Biochemist: The target is a Tat pathway signal sequence domain protein from Cohaesibacter, possibly just one domain of it: MRTLIFSTVVSCLTLIQPALAQQGGSLDLELNNSVQHDGVCRLSFMVRNGLTVPVKDVGLEVVLLNKDGLAQDFMMLRTGELIKGKRRVRQFDLPDVSCGDIGEILINDVADCQGEGLSPANCLAVLSASSRTSIKLGL

The starting binder is a nanobody, with both chains numbered sequentially rather than by an antibody scheme: QVQLVESGGGLVQPRGSLRLSCAASGFNIRFYPVSWYRQAPGKEREMVSTIRPSRGSTNYSDSVKGRFTISRDNAKNTVYLHMNSLKPEDTAVYYCNAWDNEENPWGQGTQVTVSS

Here is the predicted structure of the unmutated complex.
């Protein structure tokens, strides 16, 4: 007496969650140039949106450290709008500052990060910082 | 909305004193350098004084050094210009400007008149 047991495979239709909330790539920040003009230090940052979504704005709290590594000023760097894949130069004028007195610009915090699926925490996680100048840009 | 509003201007006699205020709204003034400028009739706008954020230094034009003092009150989101030993040459509209590197907002100005 042969008993055949047929196992019914119940196909579970799983809803594939949209991948629209997932982030790939990086936000790249490069201190590209520094130029002294009288009492103003002009910093040029190259910013690139390597993410899969547009960025409406990123607010970075930064600290200017002197050549001895001592904190001097806090300031806010804002990227403005960064469409997907776009590079942009943002210039920041620092009145009453000598570029030669800056040792490092430290990214102290991501104060806000505006865009679909973006938050300060996940933007910080994908932030890349570099410098082409004698001034360091640190995380 | 990002805004600066100057106040404290008026008519004053020579060697008198005034305090100008620059009140900010819509942003935190502690993160930005703030400058006072002035424009006398028929003249170009000129820098008077600058204060850097946090522990930043102060700077003054030669024409006001020793007579004017810039200060910051972050709790009130306000920058001040104390003007002492006023001269007729100080007669101008005084403006404040924040170096936020986006809008770089200006106030509407406040008139200072030093009688001759």

Where does it sit?

Structural biologist: Every structure and binding outcome here is a computational prediction, not an assay result. The site is mostly beta strand. The binder's F31 and Y32, in CDR1, lie against target M76. R52, in CDR2, forms a salt bridge with target D73, while binder P33, T50 and W99 gather around target P95.

Biochemist: Could P53->H boost affinity for the target?

Structural biologist: No, it is predicted to reduce binding. In CDR2, the proline rests on target D73, and histidine also reaches F74 and M75. Elsewhere, binder N101 cedes its contacts with target F92 and D93 to binder D100. The contacts don't clearly explain the decline, though proline may help shape the loop.

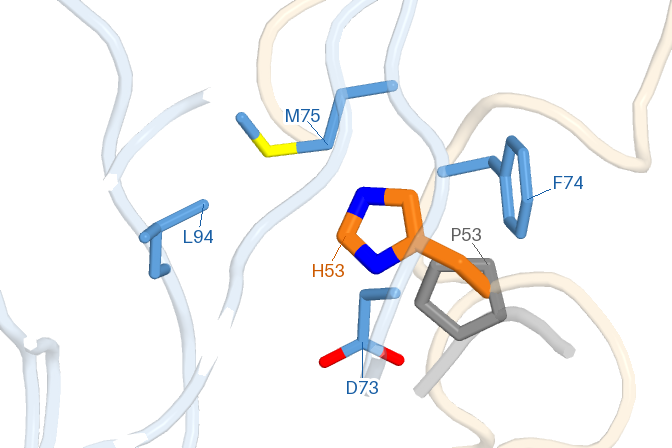
P53->H, with the old side chain gray, the new one orange, and target D73, F74, M75 and L94 blue. Throughout, dashed lines are the polar contacts of just the one model drawn; the discussion ignores those that don't recur across predictions.

Biochemist: Can you tell me whether P53->Y + S54->W + R55->H + T58->F improves or worsens binding?

Structural biologist: Worsens it, by prediction. Within CDR2, W54 makes a backbone hydrogen bond to target D73, Y53 shifts from target D73 to F74, and H55 meets target Q72. However, binder F31 loses target E61 and M75. Perhaps the bulkier loop disturbs CDR1, but no single substitution can be blamed.

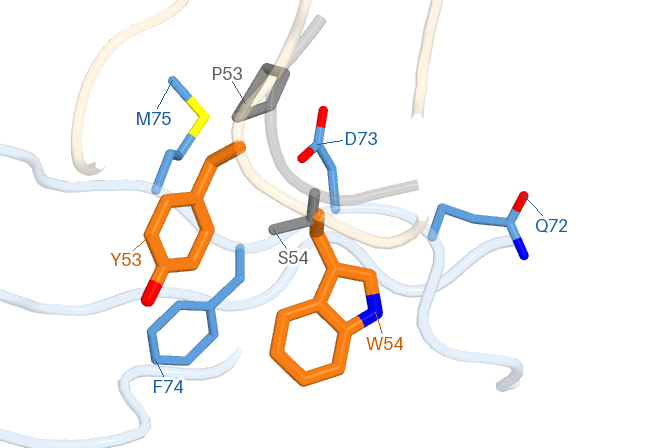
S54->W + P53->Y beside target Q72, D73, F74 and M75.

Biochemist: Is it correct to say that Y32->V + G56->S outperforms the baseline?

Structural biologist: No, it is predicted to underperform by a wide margin, so the starting design stays. Binder Y32 normally touches target M76, and the G56 backbone hydrogen-bonds to target D73. The mutant cannot be placed reliably, leaving open whether the lost ring or glycine's flexibility matters more.

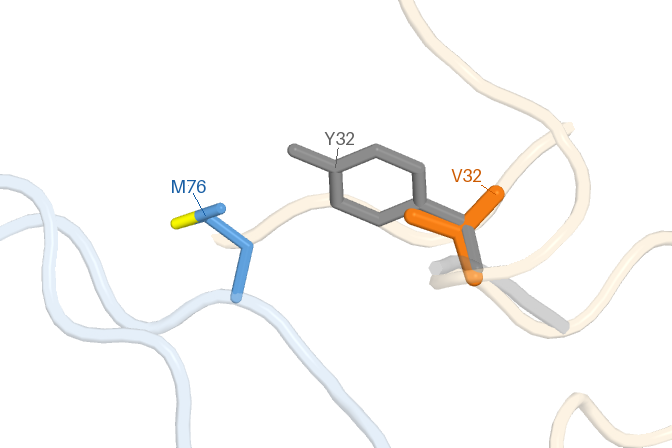
Y32->V near target M76, with the mutant laid onto the earlier design's pose.

Biochemist: Could F31->Y strengthen binding?

Structural biologist: Yes, predicted binding improves, and this becomes the baseline. The CDR1 ring still lies against target E61, M75 and M76, though no longer F74, and now hydrogen-bonds to E61. Binder P53 also picks up target M75. Tyrosine plausibly suits this spot by offering a ring to the methionines and a hydroxyl to the carboxylate.

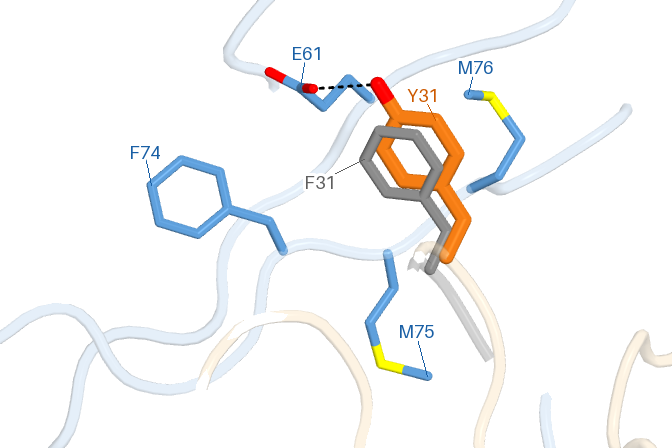
F31->Y beside target E61, F74, M75 and M76.

Biochemist: Does W99->F improve or worsen binding?

Structural biologist: Worsens it greatly, in the model. This CDR3 tryptophan spans target D93 and P95, whereas phenylalanine keeps only D93. Binder R52 also stops packing against target D96. Proline rings stack well on aromatic faces, so the smaller ring may be unable to cover P95.

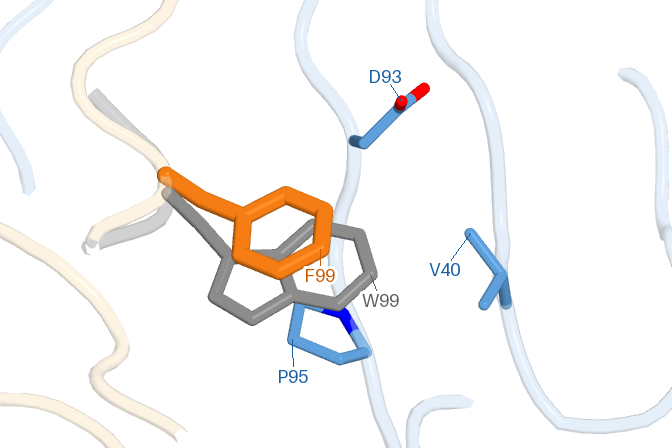
W99->F beside target V40, D93 and P95.

Biochemist: Is it fair to say that R30->N + S54->R + R55->L + E102->D beats the baseline?

Structural biologist: No, its predicted binding is far weaker. In CDR2, R54 gains a salt bridge to target E61, and L55 settles against target A71, Q72 and F74. But hydrogen bonds to the target backbone disappear, from binder S54 to F74 and from binder N101 to D93. Those losses may outweigh the gains, since exposed salt bridges often contribute little.

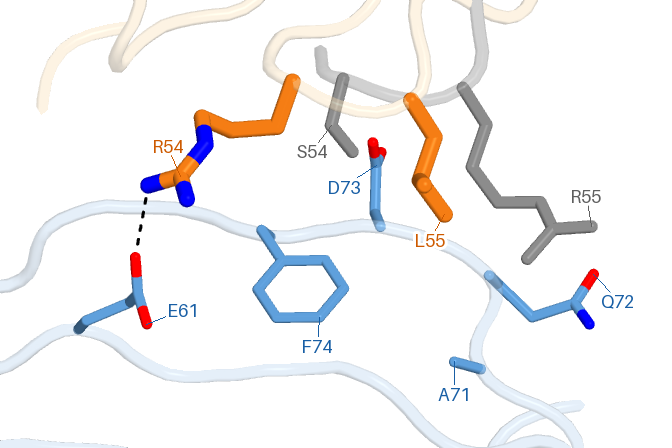
S54->R + R55->L beside target E61, A71, Q72, D73 and F74.

Biochemist: Could T50->L + W99->L raise affinity?

Structural biologist: No, a large drop is predicted. Binder T50, in CDR2, and W99 both touch target P95, so the pair alters two sides of one contact. No dependable pose emerges, and this mutant alone cannot separate their effects.

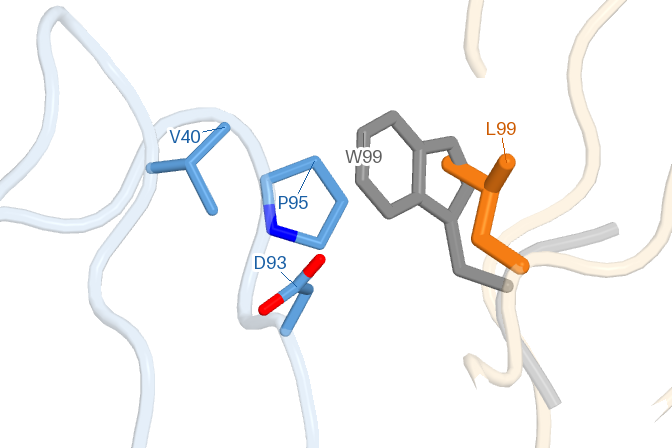
W99->L, from the paired substitutions, with target V40, D93 and P95.

Biochemist: Can you tell me whether Y31->K + R52->K + S54->H + N101->G helps or hurts?

Structural biologist: It hurts predicted binding severely. The original residues all make hydrogen bonds: Y31 to target E61, and R52, S54 and N101 to the target backbone at D96, F74 and D93, respectively. Lysine keeps arginine's charge but lacks its bonding geometry. The mutant's placement is too uncertain to say which contacts survive.

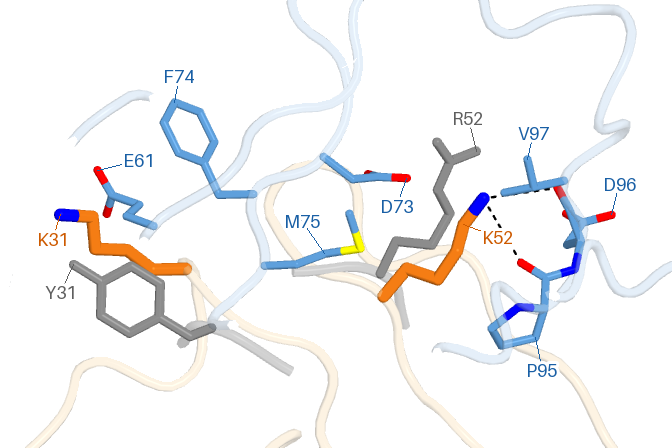
R52->K + Y31->K with target residues including E61, D73, M75 and D96.

Biochemist: Is it correct that W99->L alone outperforms the baseline?

Structural biologist: No, it is predicted to fall far short, with no trustworthy pose. This substitution is therefore damaging even with binder T50 intact. Leucine is hydrophobic but has no broad, flat face, which suggests that covering target D93 and P95 depends on shape too.

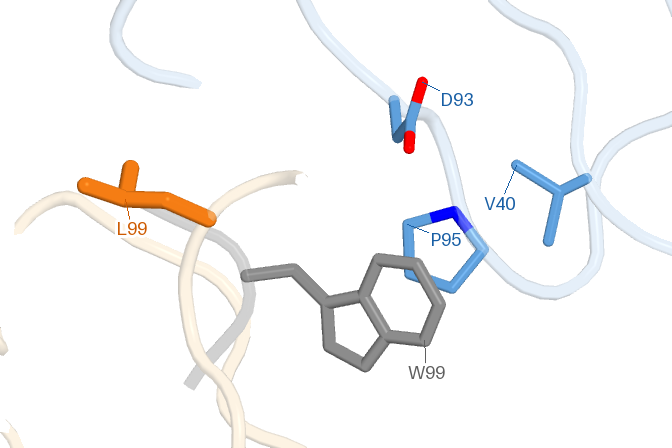
W99->L with target V40, D93 and P95.

Biochemist: Could Y31->K + R52->Q boost binding?

Structural biologist: No, computed binding falls, and the nanobody adopts a different pose. In the baseline, Y31 bonds to target E61 and R52 pairs with target D73. Now K31 forms a salt bridge with target D112, and Q52 lies against target E61 and F74. The original pair may help set the binder's orientation.

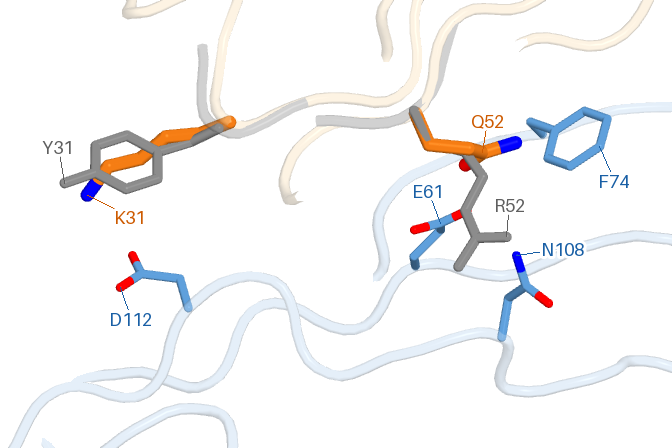
R52->Q + Y31->K near target E61, F74, N108 and D112, with the old binder laid onto the new pose.

Biochemist: Can you tell me whether W99->P improves or worsens binding to the target?

Structural biologist: Worsens it drastically, according to the prediction, and no reliable complex results. Proline removes the indole that covers target D93 and P95, and it may also distort the CDR3 backbone. The baseline still carries only F31->Y.

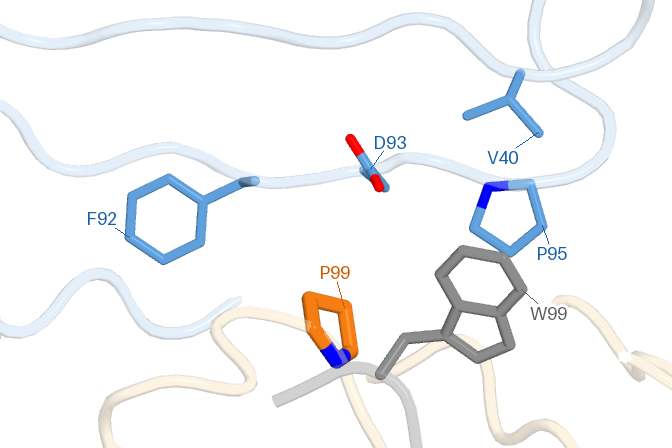
W99->P with target V40, F92, D93 and P95.

Biochemist: Is it correct to say that P33->A + N101->M outperforms the baseline?

Structural biologist: Yes, it is predicted to bind better, and both substitutions carry forward. In CDR1, A33 keeps proline's contact with target P95. In CDR3, M101 makes no consistent contact, giving up asparagine's packing on target F92 and hydrogen bond to the D93 backbone. Binder D100 takes over both and also packs against D93. The loop may settle more favorably, but neither substitution can take the credit alone.

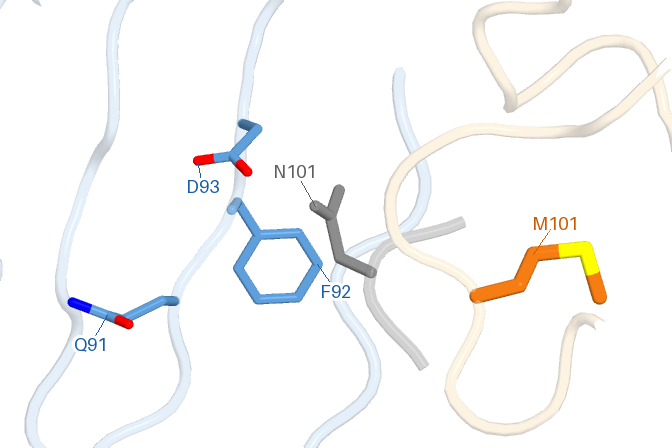
N101->M beside target Q91, F92 and D93.

Biochemist: Could A33->R increase affinity?

Structural biologist: No, it is expected to reduce binding sharply, and the mutant has no convincing placement. Alanine and proline both fit against target P95, so a long, charged side chain probably crowds a spot suited to compact nonpolar ones.

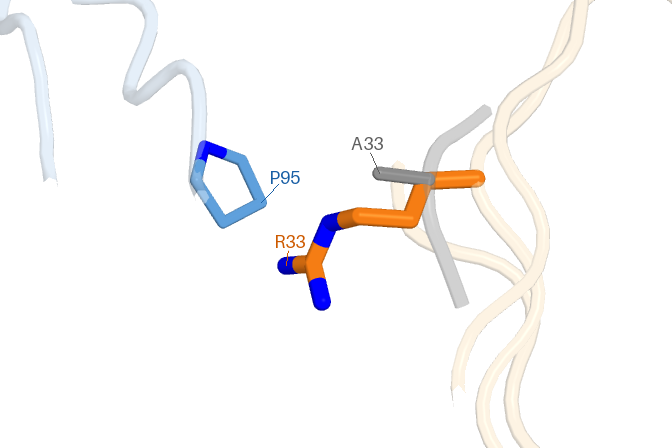
A33->R with target P95.

Biochemist: Can you tell me whether P53->I improves or worsens binding?

Structural biologist: Worsens it greatly, as modelled. Isoleucine keeps target M75 but trades D73 for F74. Meanwhile, binder Y31 loses target M75, and binder Y32 loses target M76. As with the histidine and tyrosine mutants, I would infer that proline's compact, rigid ring helps keep the surrounding contacts aligned.

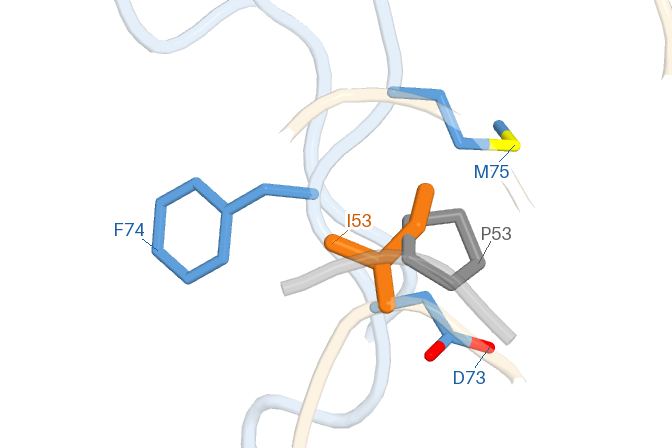
P53->I beside target D73, F74 and M75.

Biochemist: Would you say that S54->T + M101->N + E102->I + E103->R outperforms the baseline?

Structural biologist: Yes, predicted binding improves, making it the new baseline. T54 preserves serine's hydrogen bond to the target F74 backbone. In CDR3, the restored N101 bonds to the target R78 backbone and touches R78 and F92, while binder D100 releases target F92 and D93. Where E102 only grazes target G80 and R90, I102 lies against R78, T79, G80 and R90, plausibly using the nonpolar stretches of those arginines. R103, unlike E103, reaches target R78, despite their like charges. Broader CDR3 packing may explain the gain, though the individual contributions are unresolved.

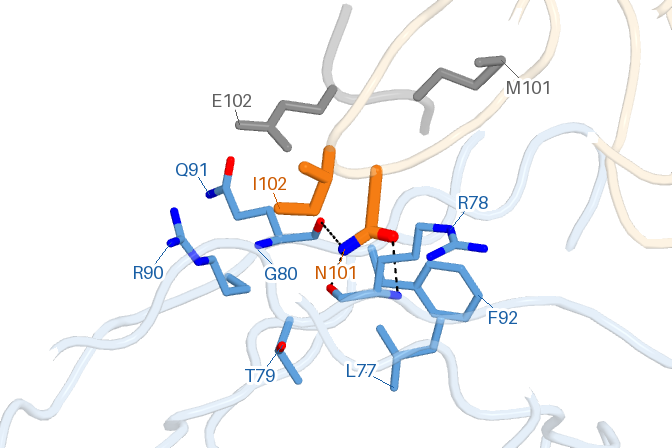
E102->I + M101->N beside target residues including R78, T79, G80, R90 and F92.

Biochemist: Which design is best overall?

Structural biologist: That one, which is predicted to bind far better than the start and has a confidently modelled interface. It carries F31->Y + P33->A + S54->T + E102->I + E103->R: QVQLVESGGGLVQPRGSLRLSCAASGFNIRYYAVSWYRQAPGKEREMVSTIRPTRGSTNYSDSVKGRFTISRDNAKNTVYLHMNSLKPEDTAVYYCNAWDNIRNPWGQGTQVTVSS

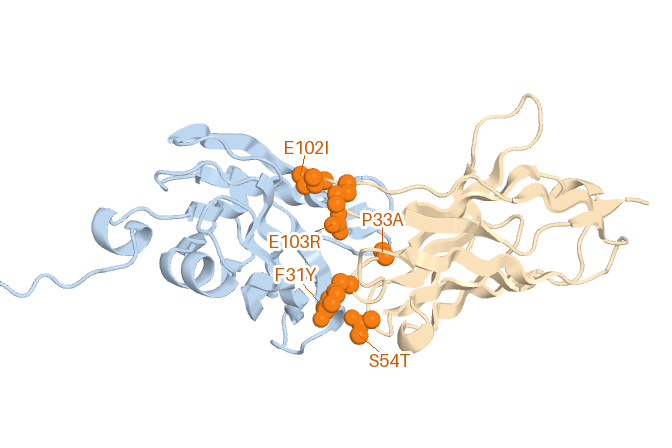
The final complex, with the target pale blue, the binder pale orange, and side chains that differ from the start as orange spheres.

Biochemist: What does this target want from a binder?

Structural biologist: The predictions favor tyrosine at binder position 31, bonding to target E61 and covering M75 and M76. Around target P95, they favor tryptophan at binder position 99 and a compact residue at 33. In CDR2, the preferred designs keep P53, pair R52 with target D73, and offer the target F74 backbone a small hydroxyl side chain from position 54. In CDR3, N101 and a nonpolar I102 suit the patch around target R78, although the evidence for binder positions 52, 54, 101 and 102 comes only from combined substitutions.

The predictions disfavor shrinking binder W99, putting arginine at 33, or adding bulk at 53. They also argue against giving up established hydrogen bonds for a new salt bridge.